# Substitutions in a minibinder against a DUF1642 protein

The target is a DUF1642 domain-containing protein from Companilactobacillus. Its site is a largely hydrophobic surface formed by helices, bordered by charged residues and a loop.

Target sequence: MSKRQLSIKYKDLVDYVNEQKPEKTLVKILDDSTRQAKDCYNPGSKLWRILEELYTTCLSDNEIIDLVETIIDIYNSNYELEETKHYWKLNMFGIGGNKLYAFKFYLPDRTVGIVSEDDVLTAGKFTRNELTEMLANTDTNLTIDNFDPVEDLDE

Starting binder, a helical design of 65 residues: MSIISLLIIAFFVIRRLARNGIITKETLEDYFEFMDKVENGELTDEQIKELAEKLLKKMEELESQ

Predicted starting complex, target first:
Amino acid sequence: MSKRQLSIKYKDLVDYVNEQKPEKTLVKILDDSTRQAKDCYNPGSKLWRILEELYTTCLSDNEIIDLVETIIDIYNSNYELEETKHYWKLNMFGIGGNKLYAFKFYLPDRTVGIVSEDDVLTAGKFTRNELTEMLANTDTNLTIDNFDPVEDLDE
Amino acid sequence: MSIISLLIIAFFVIRRLARNGIITKETLEDYFEFMDKVENGELTDEQIKELAEKLLKKMEELESQ
């Protein structure tokens, strides 16, 4: 199951929730923040300031509903930040059973290439969005779903 | 709607009222009293849902003025 791709603009919110998470429930995180804001007029709590950076206007009801889903996903670790870079392993093996990885190729109509694990220094790290764009600029039947993100080349 | 979703909505609505300068001290105190009971386990799930919806309706009325 792929995780939700979350815009990097949420990084401060993600970091804040993760700092609280080992000790506090989501409800407790929110309630503590509101109590801090009551006691500190302006600039309010740290969480409220993070939300102000994300939204410069009053949230509509629809924006609140979308944000509810987002903060639940953050708390449950059901997300991946878009700016995270990975090596990208092809879901199939090369000749001889070799693992295959994406790399950046610098031709006008071919921006992605495939290398064997024998040439691991050539493999590149990309965000999901970067690789998706590279595949779109290449005459290929491969899509992002043909690749698995890995942190290390020997995974 | 789940109880967790209702509580998160209430958080954002309270913040919206405060940011717009229309939050009353009474409304904020009612919210905190409700949250204390939730966190202390003093309410059933059905009571939490009913009180959260009542609080949200009251806050909506403030926004309509």

All structures and outcomes here come from computational prediction, and none is measured. Each trial substitutes binder residues in the parent sequence, meaning the best design so far, and is compared with that parent.

## Trial 1: Ile14 to Tyr, Phe32 to Asp

Binder Ile14 only grazes target Thr34, while Phe32 rests against target Thr34 and Arg35. The variant ranks far lower, with no reliable bound structure. Asp might seem a good partner for arginine, but losing the aromatic packing may cost more, and the larger Tyr14 may also fit poorly.

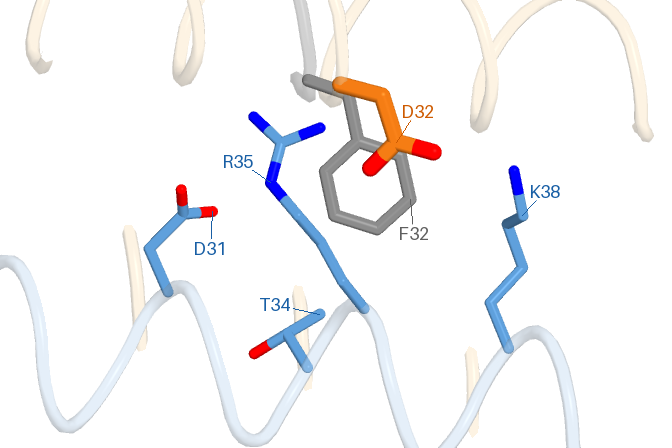
Phe32 to Asp on the parent's pose, with the old side chain gray, the new one orange, and target Asp31, Thr34, Arg35 and Lys38 blue. These views use one predicted model apiece and draw its polar contacts as dashes; the discussion ignores those that don't recur across predictions.

## Trial 2: Ile4 to Val, Phe12 to Ala, Asp36 to Asn

Ile4 brushes target Val27, and Phe12 sits among target Leu51, Leu59, Ile64 and Leu67. Asp36 forms a salt bridge with target Arg35, close to the like-charged Asp31. These substitutions are predicted to destabilize the complex greatly, leaving its geometry uncertain. Alanine probably leaves the hydrophobic pocket empty, and asparagine gives up the salt bridge.

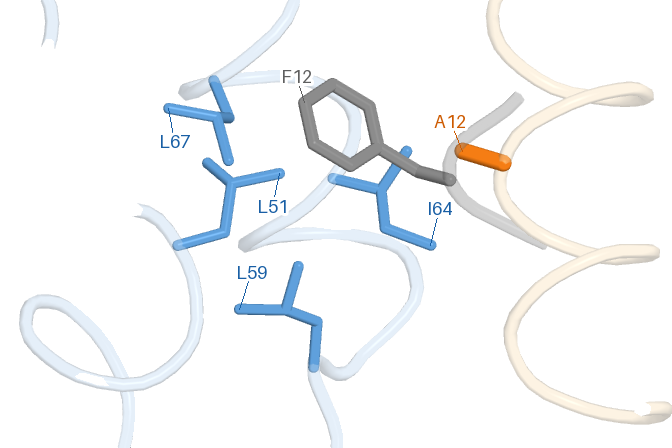
Phe12 to Ala on the parent's pose, with target Leu51, Leu59, Ile64 and Leu67.

## Trial 3: Phe12 to Val, Phe32 to Tyr

Phe12 fills that same pocket, and Phe32 lies against target Thr34 and Arg35. The pair ranks far lower and cannot be placed with confidence. Valine is hydrophobic but may be too short to reach the pocket walls, although the hydroxyl added at position 32 could also contribute.

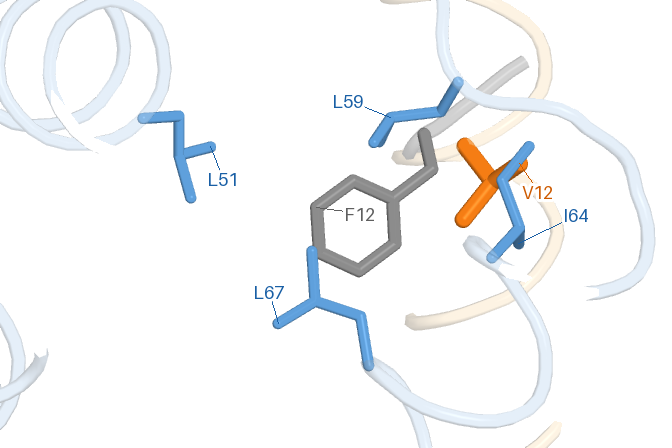
Phe12 to Val on the parent's pose, among target Leu51, Leu59, Ile64 and Leu67.

## Trial 4: Leu7 to Lys, Arg16 to Tyr

Leu7 touches target Val27. Arg16 hydrogen-bonds to the backbone of target Leu59 and pairs with the charge of target Asp61. A large destabilization is predicted, and no dependable pose emerges. Tyrosine cannot replace the salt bridge, and lysine brings charge beside a nonpolar residue, so either could be responsible.

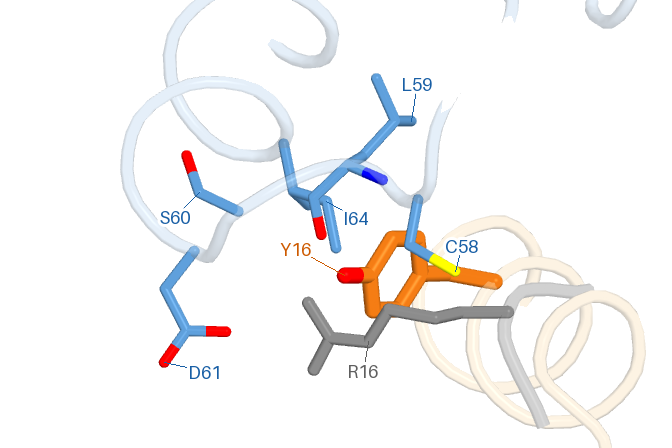
Arg16 to Tyr on the parent's pose, near target Leu59, Asp61 and Ile64.

## Trial 5: Ser5 to Leu, Arg15 to Gln, Asp36 to Lys

Ser5 scarcely reaches target Val68 and Ile72. Arg15 lies along target Trp48 and Leu51 and forms a salt bridge with Glu52, while binder Asp36 pairs with target Arg35. This design ranks far below the parent sequence, its placement unresolved. Glutamine probably covers less hydrophobic surface, and Lys36 would face a positive charge.

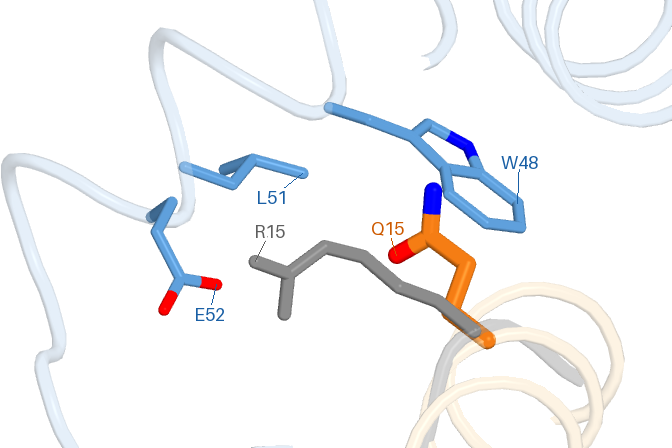
Arg15 to Gln on the parent's pose, beside target Trp48, Leu51 and Glu52.

## Trial 6: Ser5 to Gln, Arg15 to Tyr, Leu51 to Lys

Ser5 again offers little contact, and Arg15 meets target Trp48, Leu51 and Glu52. The binder's own Leu51, in its third helix, has no lasting contact with the target. The variant ranks higher and becomes the parent sequence.

Gln5 now packs against target Val68. Tyr15 covers target Trp48, Leu51 and Leu59 and hydrogen-bonds to the Glu52 backbone. Nearby, binder Arg19 loses its salt bridge to target Glu52 but gains a bond to the Tyr55 backbone, and binder Phe11 slips off target Trp48. A ring that combines packing with a hydrogen bond plausibly outweighs the lost salt bridges, though no substitution is tested alone.

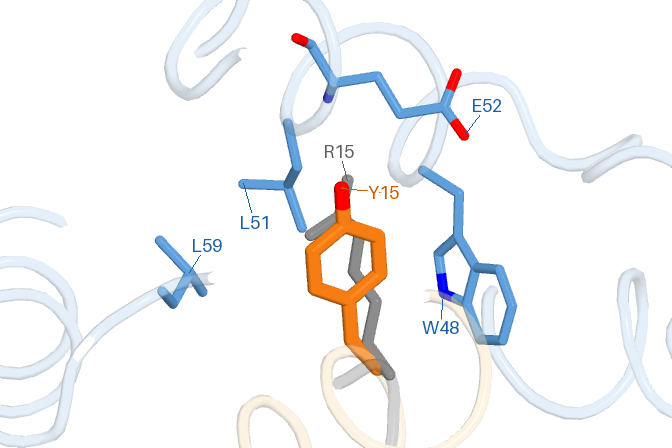
Arg15 to Tyr, with target Trp48, Leu51, Glu52 and Leu59.

## Trial 7: Phe12 to Leu, Glu39 to Gln

In this parent, Phe12 contacts target Leu51, Ile64, Leu67 and Val68. Glu39 forms a salt bridge with target Lys28 but also lies near the negative Asp31. Together the substitutions are predicted to stabilize the complex, and both are carried forward.

Leu12 nestles against target Leu59, Ile64 and Leu67. Gln39 rests on target Val27 and Lys28 and hydrogen-bonds to Asp31. Elsewhere, Gln5 gains a hydrogen bond to target Glu69, Phe11 regains target Trp48, and Ile4 meets target Leu26 as Leu7 eases off target Val27. The gain may come from replacing repulsion with a hydrogen bond, from leucine's fit (it reaches farther than alanine or valine), or from both.

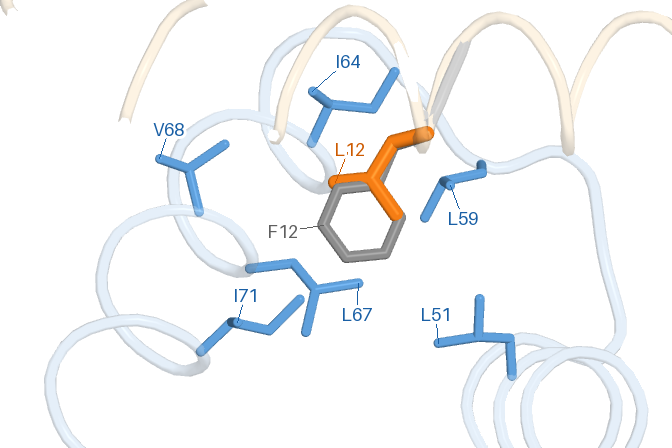
Phe12 to Leu, with target Leu51, Leu59, Ile64, Leu67 and Val68.

## Trial 8: Ile9 to Phe, Phe11 to Leu, Leu12 to Phe

Ile9 touches target Ile64 and Val68, Phe11 spans target Leu30, Leu47, Trp48 and Leu51, and Leu12 occupies its pocket. The result ranks far lower, without a trustworthy structure. Earlier parents accommodate Phe12, so crowding at position 9 or lost aromatic surface at 11 seems the likelier cause.

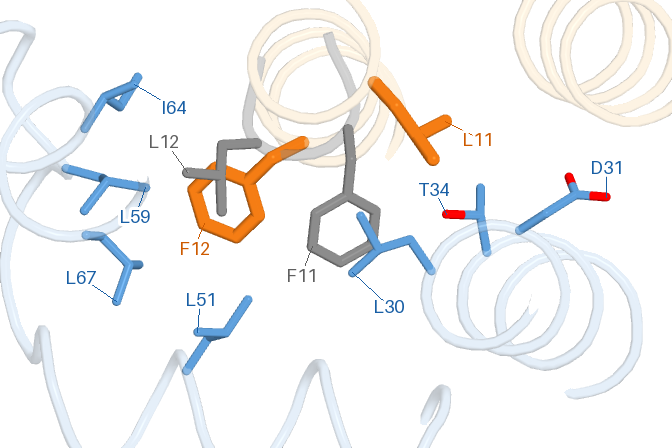
Phe11 to Leu and Leu12 to Phe on the parent's pose, with target Leu30, Leu51, Leu59, Ile64 and Leu67.

## Trial 9: Ile8 to Leu, Tyr15 to Phe, Arg19 to Ala

Ile8 fits among target Leu26, Leu30, Val68, Ile71 and Ile72. Tyr15 hydrogen-bonds to the target backbone at Glu52, and Arg19 does so at Tyr55, Thr56 and Thr57. The prediction is a much less stable complex.

Leu8 keeps its neighbors except target Leu26. Phe15 preserves the ring packing but lacks the hydrogen bond, and Ala19 no longer holds the loop. Since most packing survives, the lost backbone bonds are a likely explanation, although binder Phe11 also parts from target Trp48, and binder Leu28 from target Lys38.

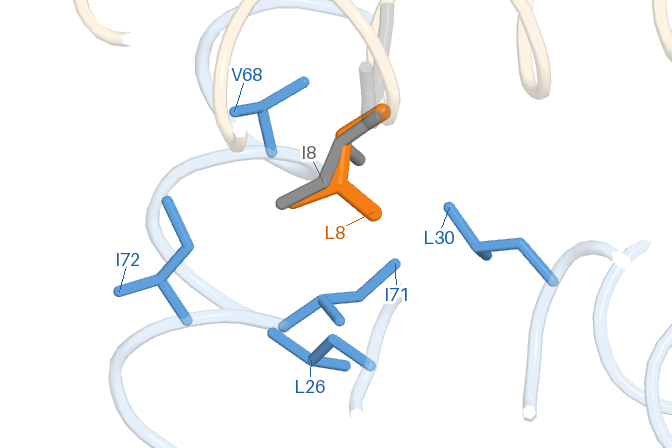
Ile8 to Leu, with target Leu26, Leu30, Val68, Ile71 and Ile72.

## Trial 10: Tyr15 to His, Arg19 to Glu, Phe32 to Leu

Tyr15 and Arg19 bond to the target backbone, while Phe32 lies across target Thr34, Arg35 and Lys38. This combination ranks far lower and yields no clear pose. Glutamate cannot donate hydrogen bonds to backbone carbonyls as arginine can, and the smaller residues at 15 and 32 probably sacrifice packing.

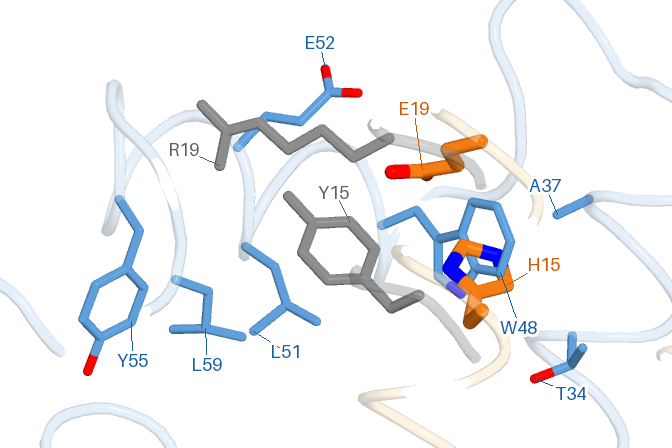
Arg19 to Glu and Tyr15 to His on the parent's pose, with target Trp48, Leu51, Glu52 and Tyr55.

## Trial 11: Arg16 to Val, Ala18 to Leu

Arg16 runs along target Cys58 and Leu59 and pairs with Asp61, while binder Ala18 sits against target Trp48. The changes are predicted to destabilize the complex severely, and the new contacts are uncertain. Valine cannot make arginine's polar interactions, and leucine may be too bulky beside the tryptophan.

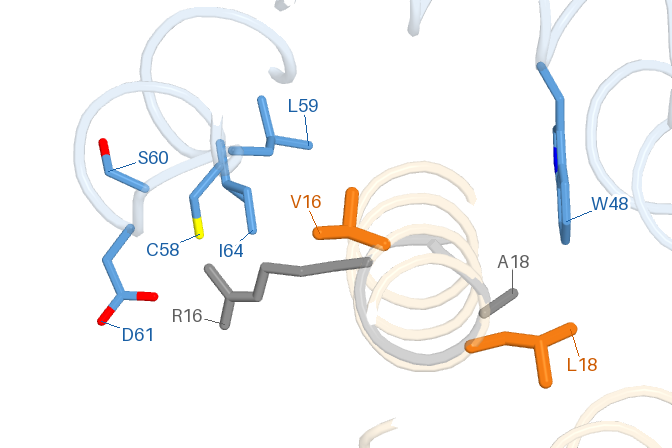
Arg16 to Val and Ala18 to Leu on the parent's pose, with target Trp48, Cys58, Leu59 and Asp61.

## Trial 12: Leu12 to Trp, Tyr15 to Ile, Tyr31 to Leu

Leu12 meets target Leu59, Ile64 and Leu67, Tyr15 covers the patch around target Trp48, and Tyr31 touches target Thr34. The variant ranks far lower, with no settled arrangement. Tryptophan may overfill a pocket that accepts leucine or phenylalanine, while isoleucine lacks tyrosine's reach and hydroxyl.

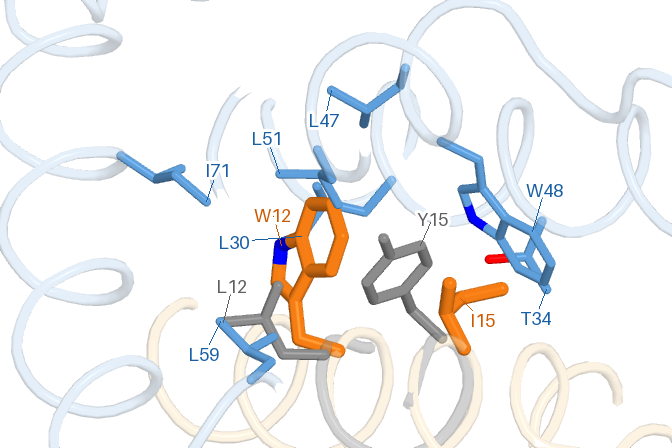
Tyr15 to Ile and Leu12 to Trp on the parent's pose, with target Trp48, Leu51, Leu59 and Ile71.

## Trial 13: Ile9 to Val, Arg19 to Ile, Tyr31 to Phe

Ile9 contacts target Ile64 and Val68, Arg19 holds the target loop, and Tyr31 leans on target Thr34. A strong destabilization is predicted, with no credible bound model. Losing arginine's hydrogen bonds is the most obvious chemical cost, but the two conservative substitutions may matter too.

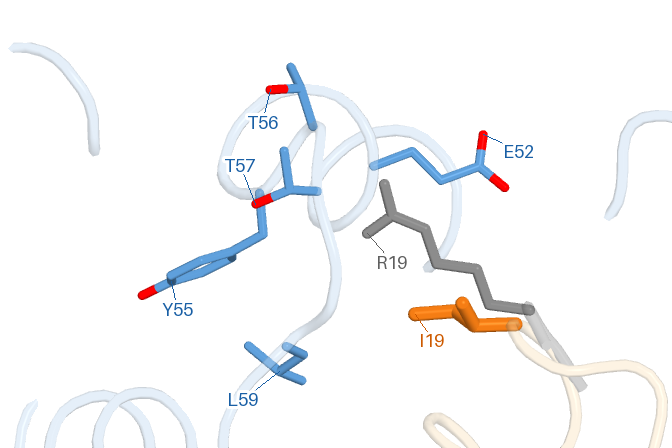
Arg19 to Ile on the parent's pose, near target Tyr55, Thr56 and Thr57.

## Trial 14: Gln5 to Pro, Ile9 to Val

Gln5 touches target Val68 and hydrogen-bonds to Glu69. One helical turn along the binder, Ile9 meets target Ile64 and Val68. The design ranks far lower, and its pose is doubtful. Proline lacks the polar side chain and may distort the helix, while valine trims the hydrophobic surface.

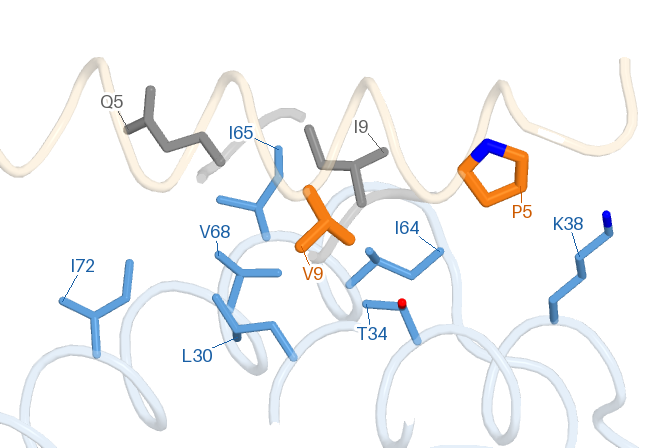
Ile9 to Val and Gln5 to Pro, with target Ile64, Ile65, Val68 and Ile72.

## Trial 15: Leu7 to Val, Ile9 to Thr, Tyr31 to Leu

Leu7 now only skims target Val27, Ile9 lies on target Ile64 and Val68, and Tyr31 contacts target Thr34. These substitutions are predicted to destabilize the complex greatly, and no convincing placement results. Threonine's hydroxyl probably suits the nonpolar patch poorly, and both it and valine are weak helix formers.

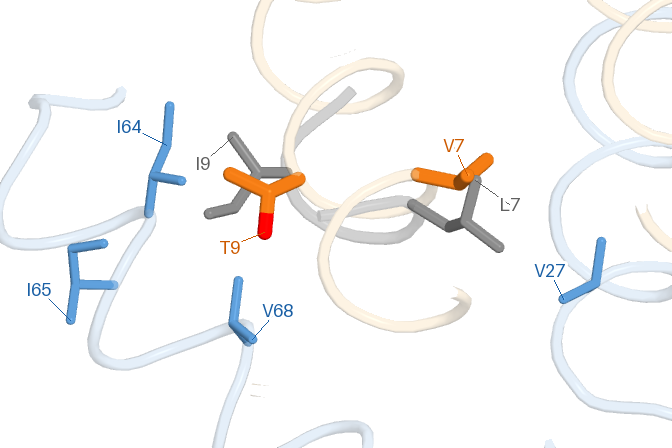
Ile9 to Thr and Leu7 to Val on the parent's pose, with target Val27, Ile64, Ile65 and Val68.

## Trial 16: Ile8 to Asp, Phe32 to Met

Ile8 is surrounded by aliphatic target residues, including Leu30, Val68 and Ile71, and Phe32 covers target Thr34, Arg35 and Lys38. The pair ranks far lower, without a reliable pose. Burying a carboxylate among hydrocarbons is probably costly, and flexible methionine may be a poor replacement for a flat ring.

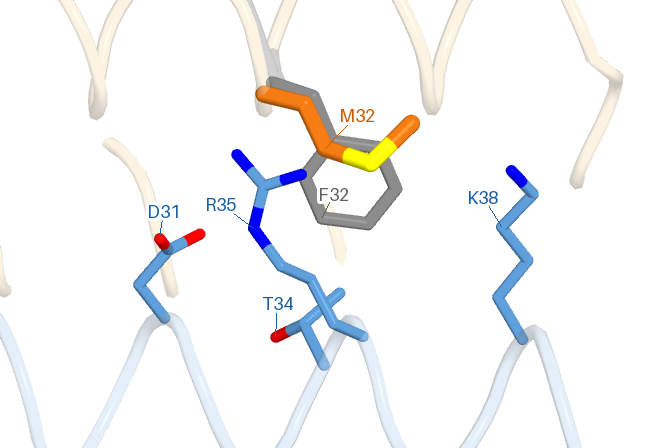
Phe32 to Met on the parent's pose, with target Asp31, Thr34, Arg35 and Lys38.

## The final design

The best design comes from trial 7 and ranks far higher than the start. It carries Ser5 to Gln, Phe12 to Leu, Arg15 to Tyr, Glu39 to Gln and Leu51 to Lys.

Final sequence: MSIIQLLIIAFLVIYRLARNGIITKETLEDYFEFMDKVQNGELTDEQIKEKAEKLLKKMEELESQ

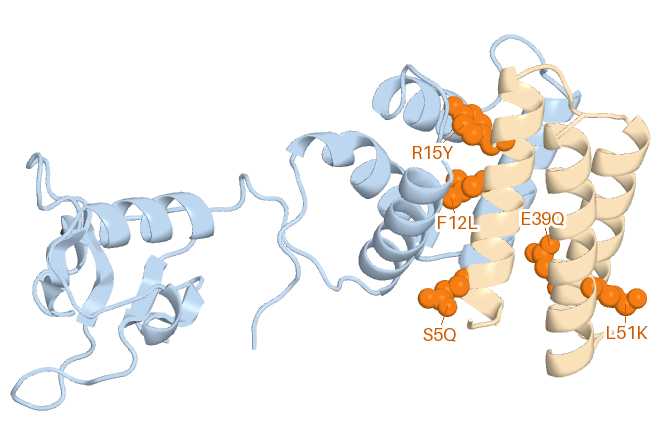
The final complex, with the target pale blue, the binder pale orange and side chains that differ from the start as orange spheres.

## What this target wants from a binder

Every trial combines substitutions, so preferences at single positions are inferences. The predictions favor a closely fitted hydrophobic face on the binder's first helix: isoleucine at 8 and 9, an aromatic ring at 11, medium-sized leucine at 12, and a small residue at 18 beside target Trp48.

Around that face, they favor long side chains that donate hydrogen bonds. Binder Tyr15, Arg16 and Arg19 all reach target backbone in or near the loop, Arg16 also pairs with target Asp61, and Gln5 reaches target Glu69. On the second helix, they favor aromatic rings at 31 and 32, aspartate at 36 opposite target Arg35, and a neutral amide at 39 beside target Asp31.

The predictions argue against polar or charged residues at 8 and 9, very small or very large ones at 12, proline in the first helix, and replacements at 15, 16 or 19 that give up hydrogen bonds to the target backbone.